# Fitting a nanobody to a bacterial leucine rich repeat variant protein

The site on this target, a bacterial leucine rich repeat variant protein, posed a problem of mixed chemistry. Its helices displayed leucine, alanine and phenylalanine among acidic residues and arginines. A binder had to cover the nonpolar surface while leaving each charge either a partner or access to water.

Target sequence: MFKGGISEEQNKDWFSDYIDAGSEFLDQQSVESIERLSMHAAPRVRRRLAENACCPQAILERLSRDSDAEVRSAVAANPATPVDLVFALALDTDATVRYAMAEDASLPAGVLRLLSRDDNPYVSCRARKTLALLRRKWRRSSEYAGQIIIGFPGTGNADDADHERSA

Starting nanobody sequence: QVQLVESGGGLVQAGGSLRLSCTASGRTLSIFIMAWFRQAPGKEREFLATVNWDSGSAYYMDSVKGRFTISRDKGKNTVYLQMDSLKPEDTAVYYCTAIVRDFDFILYWGQGTQVTVSS

Structure prediction before any mutation:
């Protein structure tokens, strides 16, 4: 009895409480339970699953095809998502997905540089701002650690630096 | 410098099938992902499917899953889109794209091939 199965009502209550409270302990759930959550009718539930760092890769692959753009954006932001899937999500038809990715400084620089050339000017402009922020953080971190920042724009290298800076 | 050339488009009756091909060429070609898009008249371009070049793993938007199949032939640097059970709504210009590894990841586009599905 104390090891007994979880009723449907207890299963619902547990999921709502844990997901809404930001529970990150999906690794204690059965594969079957996680699969049911990935097919839940409410996009908020599927999004919370996609946001969980312990979400299995197979589930992230399914959720990358989700009808809801916020679910797909959550997949792109998840550090467990395979990098080739992140690149595929950078091709998403919905500019809101690509824009959410463009503002995410945690994504690989290669993805951000791909997005910096996006046909949608809001996406490409945002990706360039995110890349500029990362460059400033890298420069400050290098100065704090005593590292020399070698000539990017403005160090006197005329050709490439002049084109970027004079624009 | 990568060039993508699509072929296999044309006119087909509803319920029919077409197979699109896209061949990539260029010096030191290192393909990461190839993909298909389409654009119907008066509509935005629509992403359809990708294939990972090394693994062959395919990923589809729900709109085409079950009717369209993406595949690749690494030896020919060619990606395919097999389109079955075609509908007039599938009428569009179909574009091949590739993400290529060249110091960075660069997206290339083909010129497109017309697919027309008559009722």
């Amino acid at each position: 009895m104390f090891k007994g199965g979880i009723s449907e009502e207890q299963n619902k209550d547990w999921f709502s409480d844990y997901i809404d409270a930001g529970s990150e302990f999906l690794d204690q759930q059965s594969v079957e339970s996680i699969e049911r959550l990935s097919m839940h009718a409410a996009p908020r539930v599927r999004r919370r699953l996609a946001e969980n760092a312990c979400c299995p890769q197979a589930i992230l692959e399914r959720l990358s095809r989700d009808s809801d753009a916020e679910v797909r954006s959550a997949v792109a932001a998840n550090p467990a998502t395979p990098v080739d899937l992140v690149f595929a999500l950078a091709l998403d038809t919905d500019a809101t997905v690509r824009y959410a990715m463009a503002e995410d400084a945690s994504l690989p620089a290669g993805v951000l540089r791909l997005l910096s050339r996006d046909d949608n000017p809001y996406v490409s402009c945002r990706a360039r701002k995110t890349l500029a922020l990362l460059r400033r953080k890298w420069r400050r971190s290098s100065e704090y650690a005593g590292q020399i920042i070698i000539g990017f724009p403005g160090t006197g290298n005329a050709d490439d630096a002049d084109h970027e800076r004079s624009a | 410098q990568v060039q993508l050339v699509e072929s296999g488009g044309g006119l087909v009756q509803a319920g029919g099938s077409l197979r699109l091909s896209c061949t990539a060429s260029g010096r030191t070609l290192s393909i990461f992902i190839m993909a298909w898009f389409r654009q119907a008249p008066g509509k935005e371009r629509e992403f359809l499917a990708t294939v990972n070049w090394d693994s062959g793993s395919a990923y589809y938007m729900d709109s085409v899953k079950g009717r369209f199949t993406i595949s690749r032939d690494k030896g020919k640097n060619t990606v395919y889109l097999q389109m079955d059970s075609l509908k007039p709504e599938d009428t569009a210009v179909y574009y091949c794209t590739a993400i290529v590894r060249d110091f960075d990841f660069i997206l290339y586009w083909g010129q497109g091939t017309q697919v027309t599905v008559s009722s």

All structures and changes in binding described here were predicted, and none was measured. Each mutant was compared with the parent sequence, meaning the best design up to that point. Residues belong to the binder unless identified as the target's.

## Glu104 and Ile107

Glutamate in place of Asp104, with isoleucine in place of Leu107, gave a large predicted loss. Both positions lay in CDR3, the third binding loop. Asp104 had formed a salt bridge with target Arg113, and Leu107 had rested against target Leu91. The mutant could not be placed reliably, so neither change could be singled out.

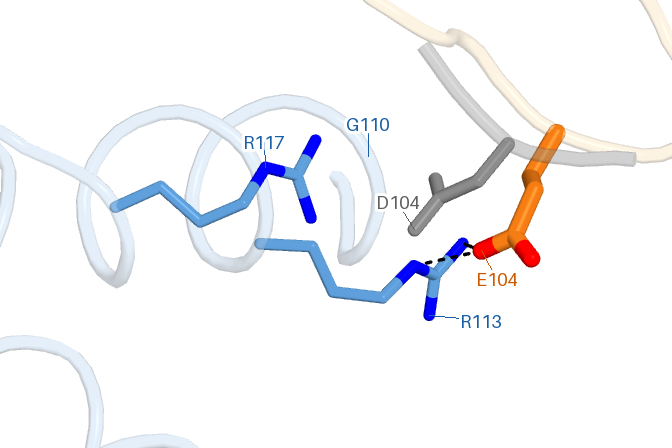
Glutamate (orange) in place of Asp104 (gray), with target Gly110, Arg113 and Arg117 in blue. Only one of the repeated predictions is pictured each time, with dashes for its possible hydrogen bonds; some don't hold up in repeat predictions, and the text doesn't count them.

## Ser50 and Leu105

With serine in place of Thr50 and leucine in place of Phe105, computed binding went down sharply. Thr50, in CDR2, had only grazed target Ala88 and Leu91. Phe105 had packed against target Phe87 and made a backbone hydrogen bond to target Arg117. Losing the aromatic pairing may have mattered, but no dependable structure emerged.

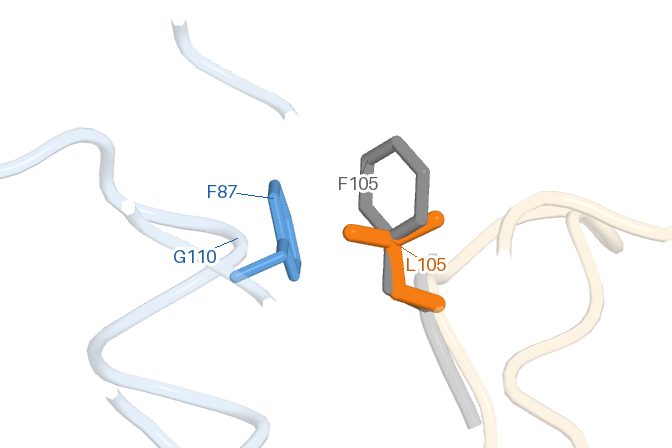
Leucine in place of Phe105, overlaid on the parent's pose, near target Phe87 and Gly110.

## Glu104

Glutamate in place of Asp104, now alone, scored below the parent sequence, and its binding geometry was uncertain. Glutamate keeps the charge but adds a methylene group, so the bridge to target Arg113 probably depended on reach. The loss was smaller than in the first mutant, suggesting that Ile107 had carried its own cost.

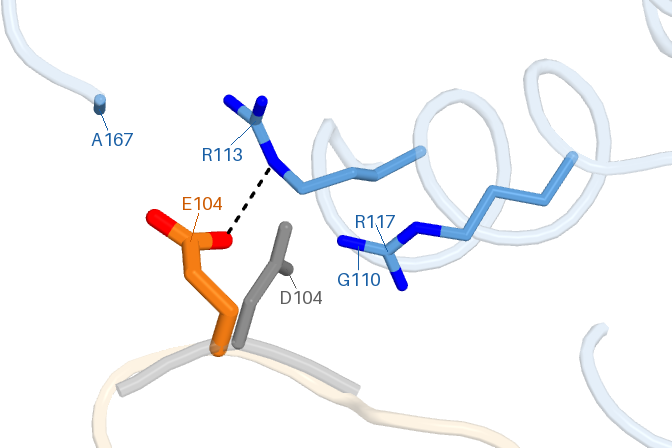
Glutamate in place of Asp104, near target Gly110, Arg113 and Arg117.

## Ile105 and Ile107

Isoleucine in place of both Phe105 and Leu107 made a much poorer predicted binder. The original pair had covered target Phe87 and Leu91, whereas the mutant had no trustworthy placement. Isoleucine branches close to the backbone, and matching nonpolar character may have been insufficient without matching shape.

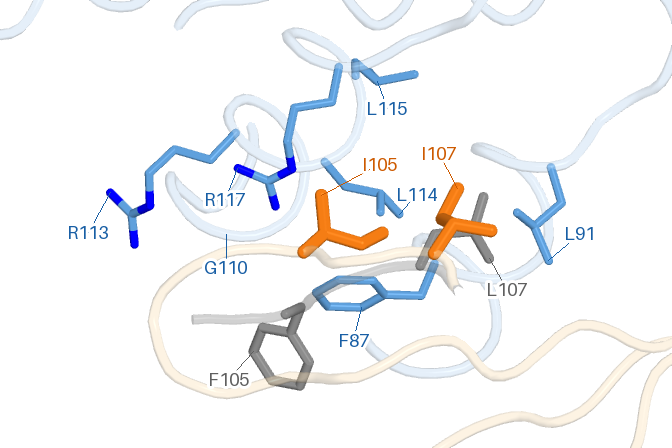
Isoleucine in place of Phe105 and Leu107, overlaid on the parent's pose, near target Phe87, Leu91 and Leu114.

## Arg52, Val99 and Ile105

Arginine in place of Asn52, valine in place of Ile99 and isoleucine in place of Phe105 together scored far below the parent sequence. Asn52, in CDR2, had hydrogen-bonded to target Asp84, while Ile99, in CDR3, had touched target Phe87 and Leu91. No reliable complex was found, but shrinking both CDR3 side chains plausibly left target Phe87 poorly covered.

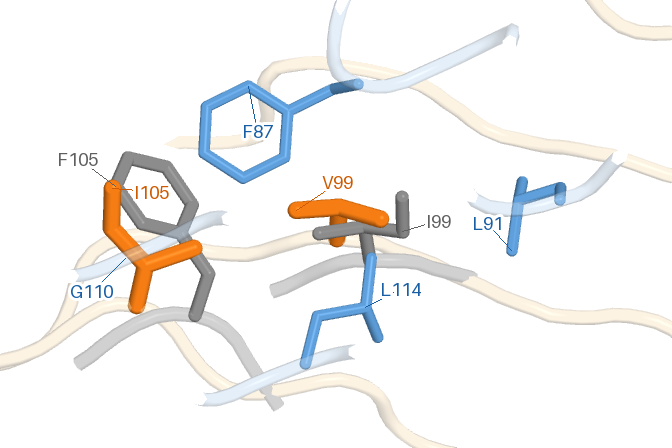
Isoleucine in place of Phe105 and valine in place of Ile99, near target Phe87 and Leu91.

## Ser59

Serine in place of Tyr59 gave a predicted gain, and this mutant became the parent sequence. The CDR2 tyrosine had lain against target Ser64, Arg65 and Ala88, hydrogen-bonding to the backbone of the first. Serine merely brushed target Arg65. Lost contacts hardly explained a gain, but removing the ring may have let the binder settle differently: Ile33 now also reached target Phe87 and Ala88, and Asp104 also bridged to target Arg117.

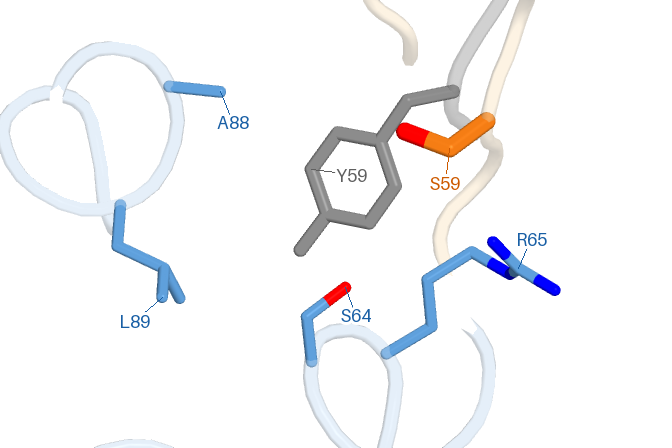
Serine in place of Tyr59, near target Ser64, Arg65 and Ala88.

## Trp105

Tryptophan in place of Phe105 sent computed binding down. The larger ring still met target Phe87 and added target Gly110, and the backbone hydrogen bond to target Arg117 survived. These contacts did not account for the loss.

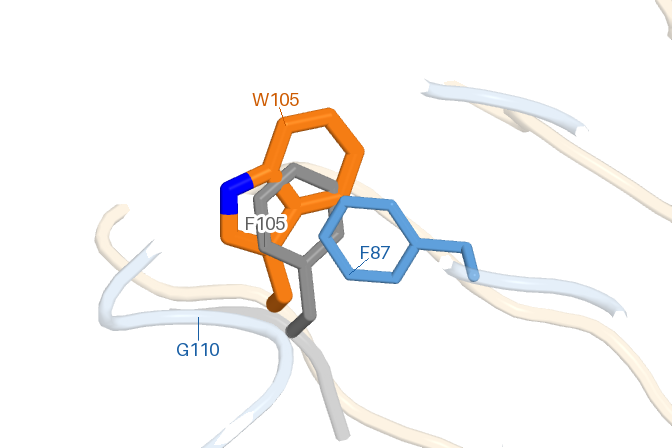
Tryptophan in place of Phe105, near target Phe87 and Gly110.

## Asp29 and Met33

Aspartate in place of Leu29 and methionine in place of Ile33, both in CDR1, made a poorer predicted binder. Position 29 had no lasting target contact in either form. Ile33 had spanned target Asp84, Phe87 and Ala88, but methionine kept only the first. The binder shifted, bringing Leu107 against target Leu114 and breaking the bridge from Asp104 to target Arg117, apparently an unfavorable trade.

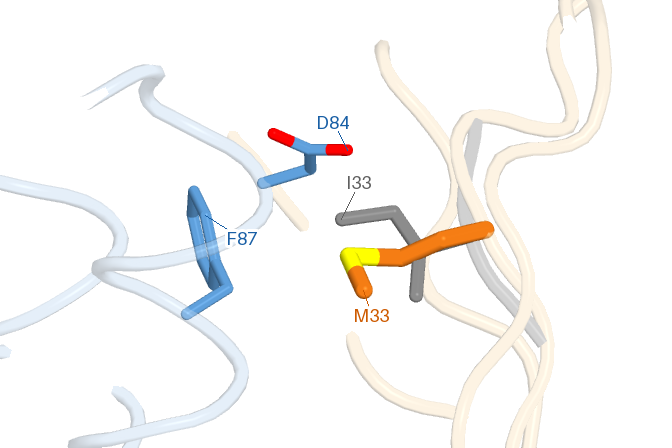
Methionine in place of Ile33, with the parent overlaid on the new pose, near target Asp84 and Phe87.

## Gln33

Glutamine in place of Ile33 caused a large predicted loss, with no well-defined complex. A polar amide was probably ill suited to covering target Phe87 and Ala88, whose side chains could not replace its hydrogen bonds to water.

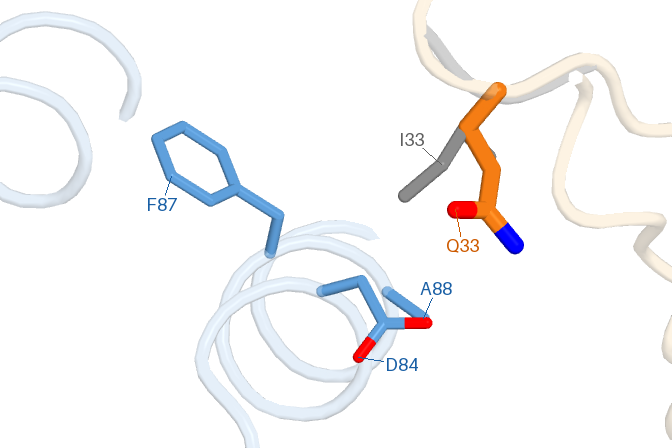
Glutamine in place of Ile33, overlaid on the parent's pose, near target Asp84, Phe87 and Ala88.

## Arg32, Met35 and Tyr106

With arginine in place of Phe32, methionine in place of Ala35 and tyrosine in place of Ile106, computed binding went far down. The binder adopted a different pose. In CDR1, position 32 lost its packing against target Asp84 and Phe87, and position 35 moved its faint contact from target Leu91 to those two residues. Tyr106 met target Arg113 and Ala158, where isoleucine had skimmed target Arg117. Either the lost ring or the added bulk could have driven the rearrangement.

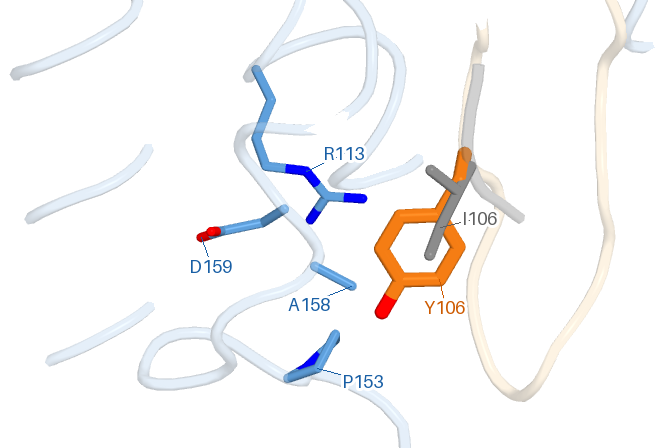
Tyrosine in place of Ile106, with the parent overlaid on the new pose, near target Arg113 and Ala158.

## Met103 and Gly106

Methionine in place of Phe103, with glycine in place of Ile106, scored far below the parent sequence. Contacts offered no explanation: position 103 still lacked a stable partner, and position 106 still grazed target Arg117. Glycine may have made CDR3 too flexible.

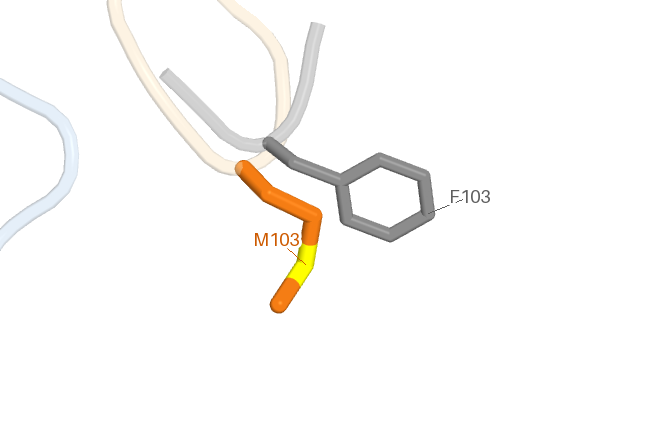
Methionine in place of Phe103, with no target residue close enough to draw.

## Asp59

Aspartate in place of Ser59 produced a large predicted loss. Serine had lightly touched target Arg65, so an acid might have seemed complementary, yet no convincing pose emerged. Repulsion from target Glu61 or Asp84 was one possible cause.

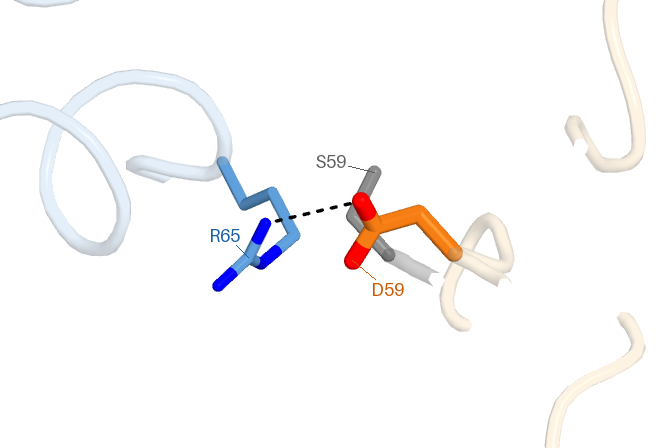
Aspartate in place of Ser59, near target Arg65.

## Arg106

Arginine in place of Ile106 left computed binding about the same and was not kept. A glancing contact with target Arg117 became a close approach of like charges, and Asp104 stopped packing against target Arg113. Exposure to water may have softened the repulsion.

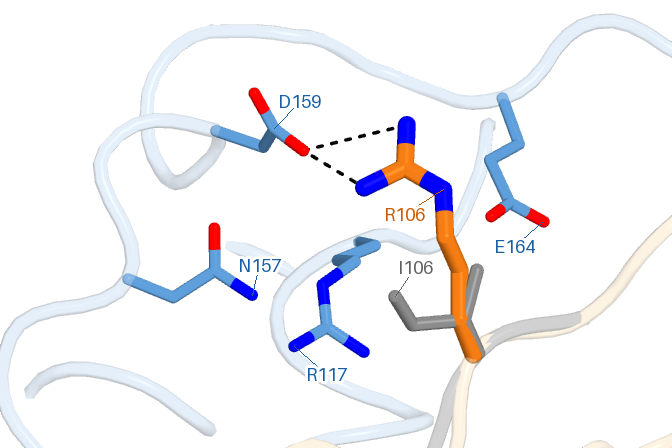
Arginine in place of Ile106, with the parent overlaid on the new pose, near target Arg117, Asp159 and Glu164.

## Leu32 and Gln104

Leucine in place of Phe32 and glutamine in place of Asp104 yielded a far poorer predicted binder, without a reliable pose. Neutral glutamine could not reproduce the salt bridges to target Arg113 and Arg117, and leucine lacked the ring that had covered target Asp84 and Phe87. Either could have been responsible.

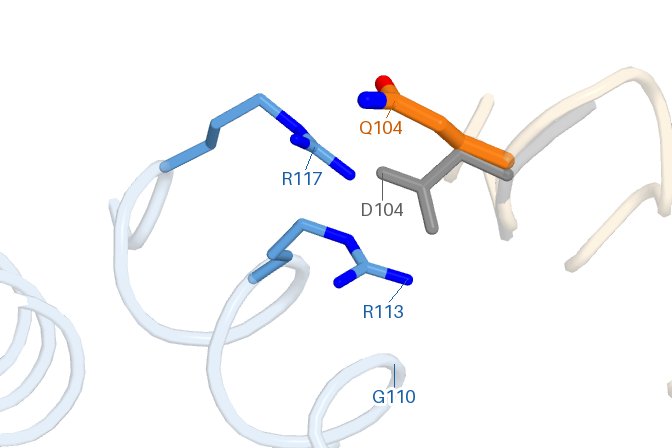
Glutamine in place of Asp104, overlaid on the parent's pose, near target Arg113 and Arg117.

## Asn57 and Tyr59

Asparagine in place of Ser57, with tyrosine in place of Ser59, scored above the parent sequence, and both were carried forward. Position 57, in CDR2, exchanged a hydrogen bond to target Glu61 for a light touch on target Asp84. The restored tyrosine found a new seat against target Glu61, Asp84 and Leu85, hydrogen-bonding to that aspartate. Lys65 also gained packing against target Arg65, and Phe105 against target Gly110.

This mutant differed from the starting sequence only by Asn57, which suggested that asparagine helped indirectly, by favoring a better placement of Tyr59.

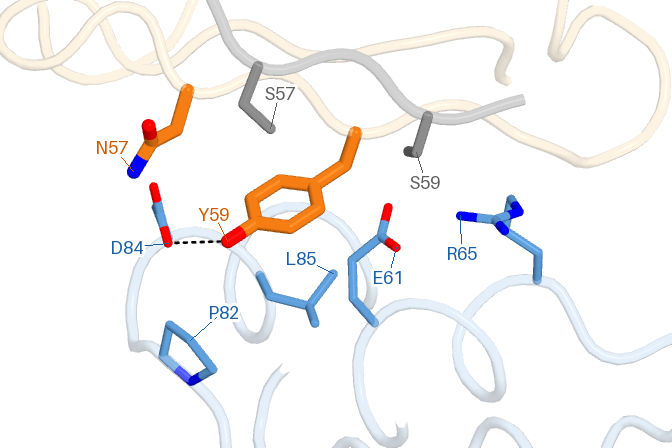
Tyrosine in place of Ser59 and asparagine in place of Ser57, near target Glu61, Asp84 and Leu85.

## Arg106 with Asn57 and Tyr59 present

In this parent sequence, arginine in place of Ile106 again scored about level and was set aside. It packed against target Arg117 despite their like charges, and Phe103 gained a backbone hydrogen bond to target Arg113. Meanwhile Asp104 lost its packing there, and Ile99 traded target Leu91 for target Leu114. The effects seemed to cancel.

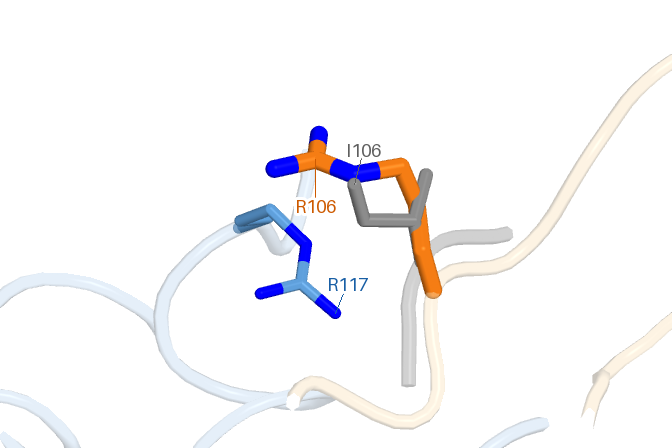
Arginine in place of Ile106, near target Arg117.

## Glu103, Trp105 and Arg106

Glutamate in place of Phe103, tryptophan in place of Phe105 and arginine in place of Ile106 made a better predicted binder, and all were kept. Trp105 covered target Phe87 and Gly110, as phenylalanine had, and extended to target Arg113. Arg106 lay against target Arg117, which Phe103 had grazed, while Glu103 found no steady partner. Packing was lost between Phe32 and target Asp84, Ile99 and target Leu91, and Asp104 and target Arg113.

Tryptophan alone had been a loss in an earlier parent sequence, arginine alone had been neutral, and Glu103 was never isolated. The gain therefore belonged to the combination, in which glutamate perhaps offset the added positive charge.

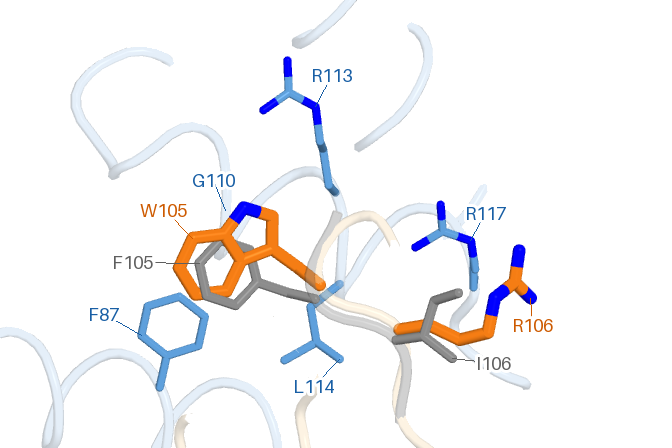
Tryptophan in place of Phe105 and arginine in place of Ile106, near target Phe87, Arg113 and Arg117.

## The resulting design and the target's preferences

The best design carried Asn57, Glu103, Trp105 and Arg106. It scored far above the starting sequence, with a confidently predicted interface.

Final sequence: QVQLVESGGGLVQAGGSLRLSCTASGRTLSIFIMAWFRQAPGKEREFLATVNWDSGNAYYMDSVKGRFTISRDKGKNTVYLQMDSLKPEDTAVYYCTAIVRDEDWRLYWGQGTQVTVSS

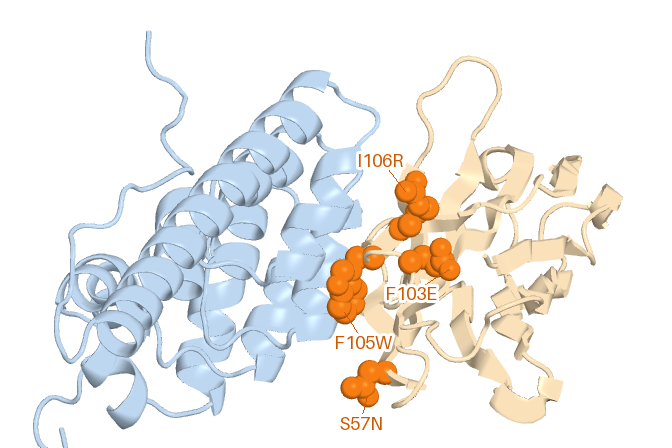
The whole final complex, with the target pale blue, the binder pale orange and side chains that differ from the start as orange spheres.

The predictions favored a well-fitted nonpolar center. Phe32, Ile33, Ile99 and an aromatic residue at 105 surrounded target Phe87, while Leu107 and framework Phe37 and Phe47 covered target Leu91.

Around it, they favored precisely placed polar partners. The short acid Asp104 bridged target Arg113 and Arg117, framework Arg45 paired with target Asp119, and Asn52 and Tyr59 hydrogen-bonded to target Asp84. Context mattered: Tyr59 fared better beside Asn57, and Trp105 was favored only in combination.

The predictions argued against lengthening Asp104, putting glutamine at 33 or placing aspartate at 59. Mutants that lost the ring at 32 or 105, or carried Gly106 or Ile107, also scored far lower, although each included other changes.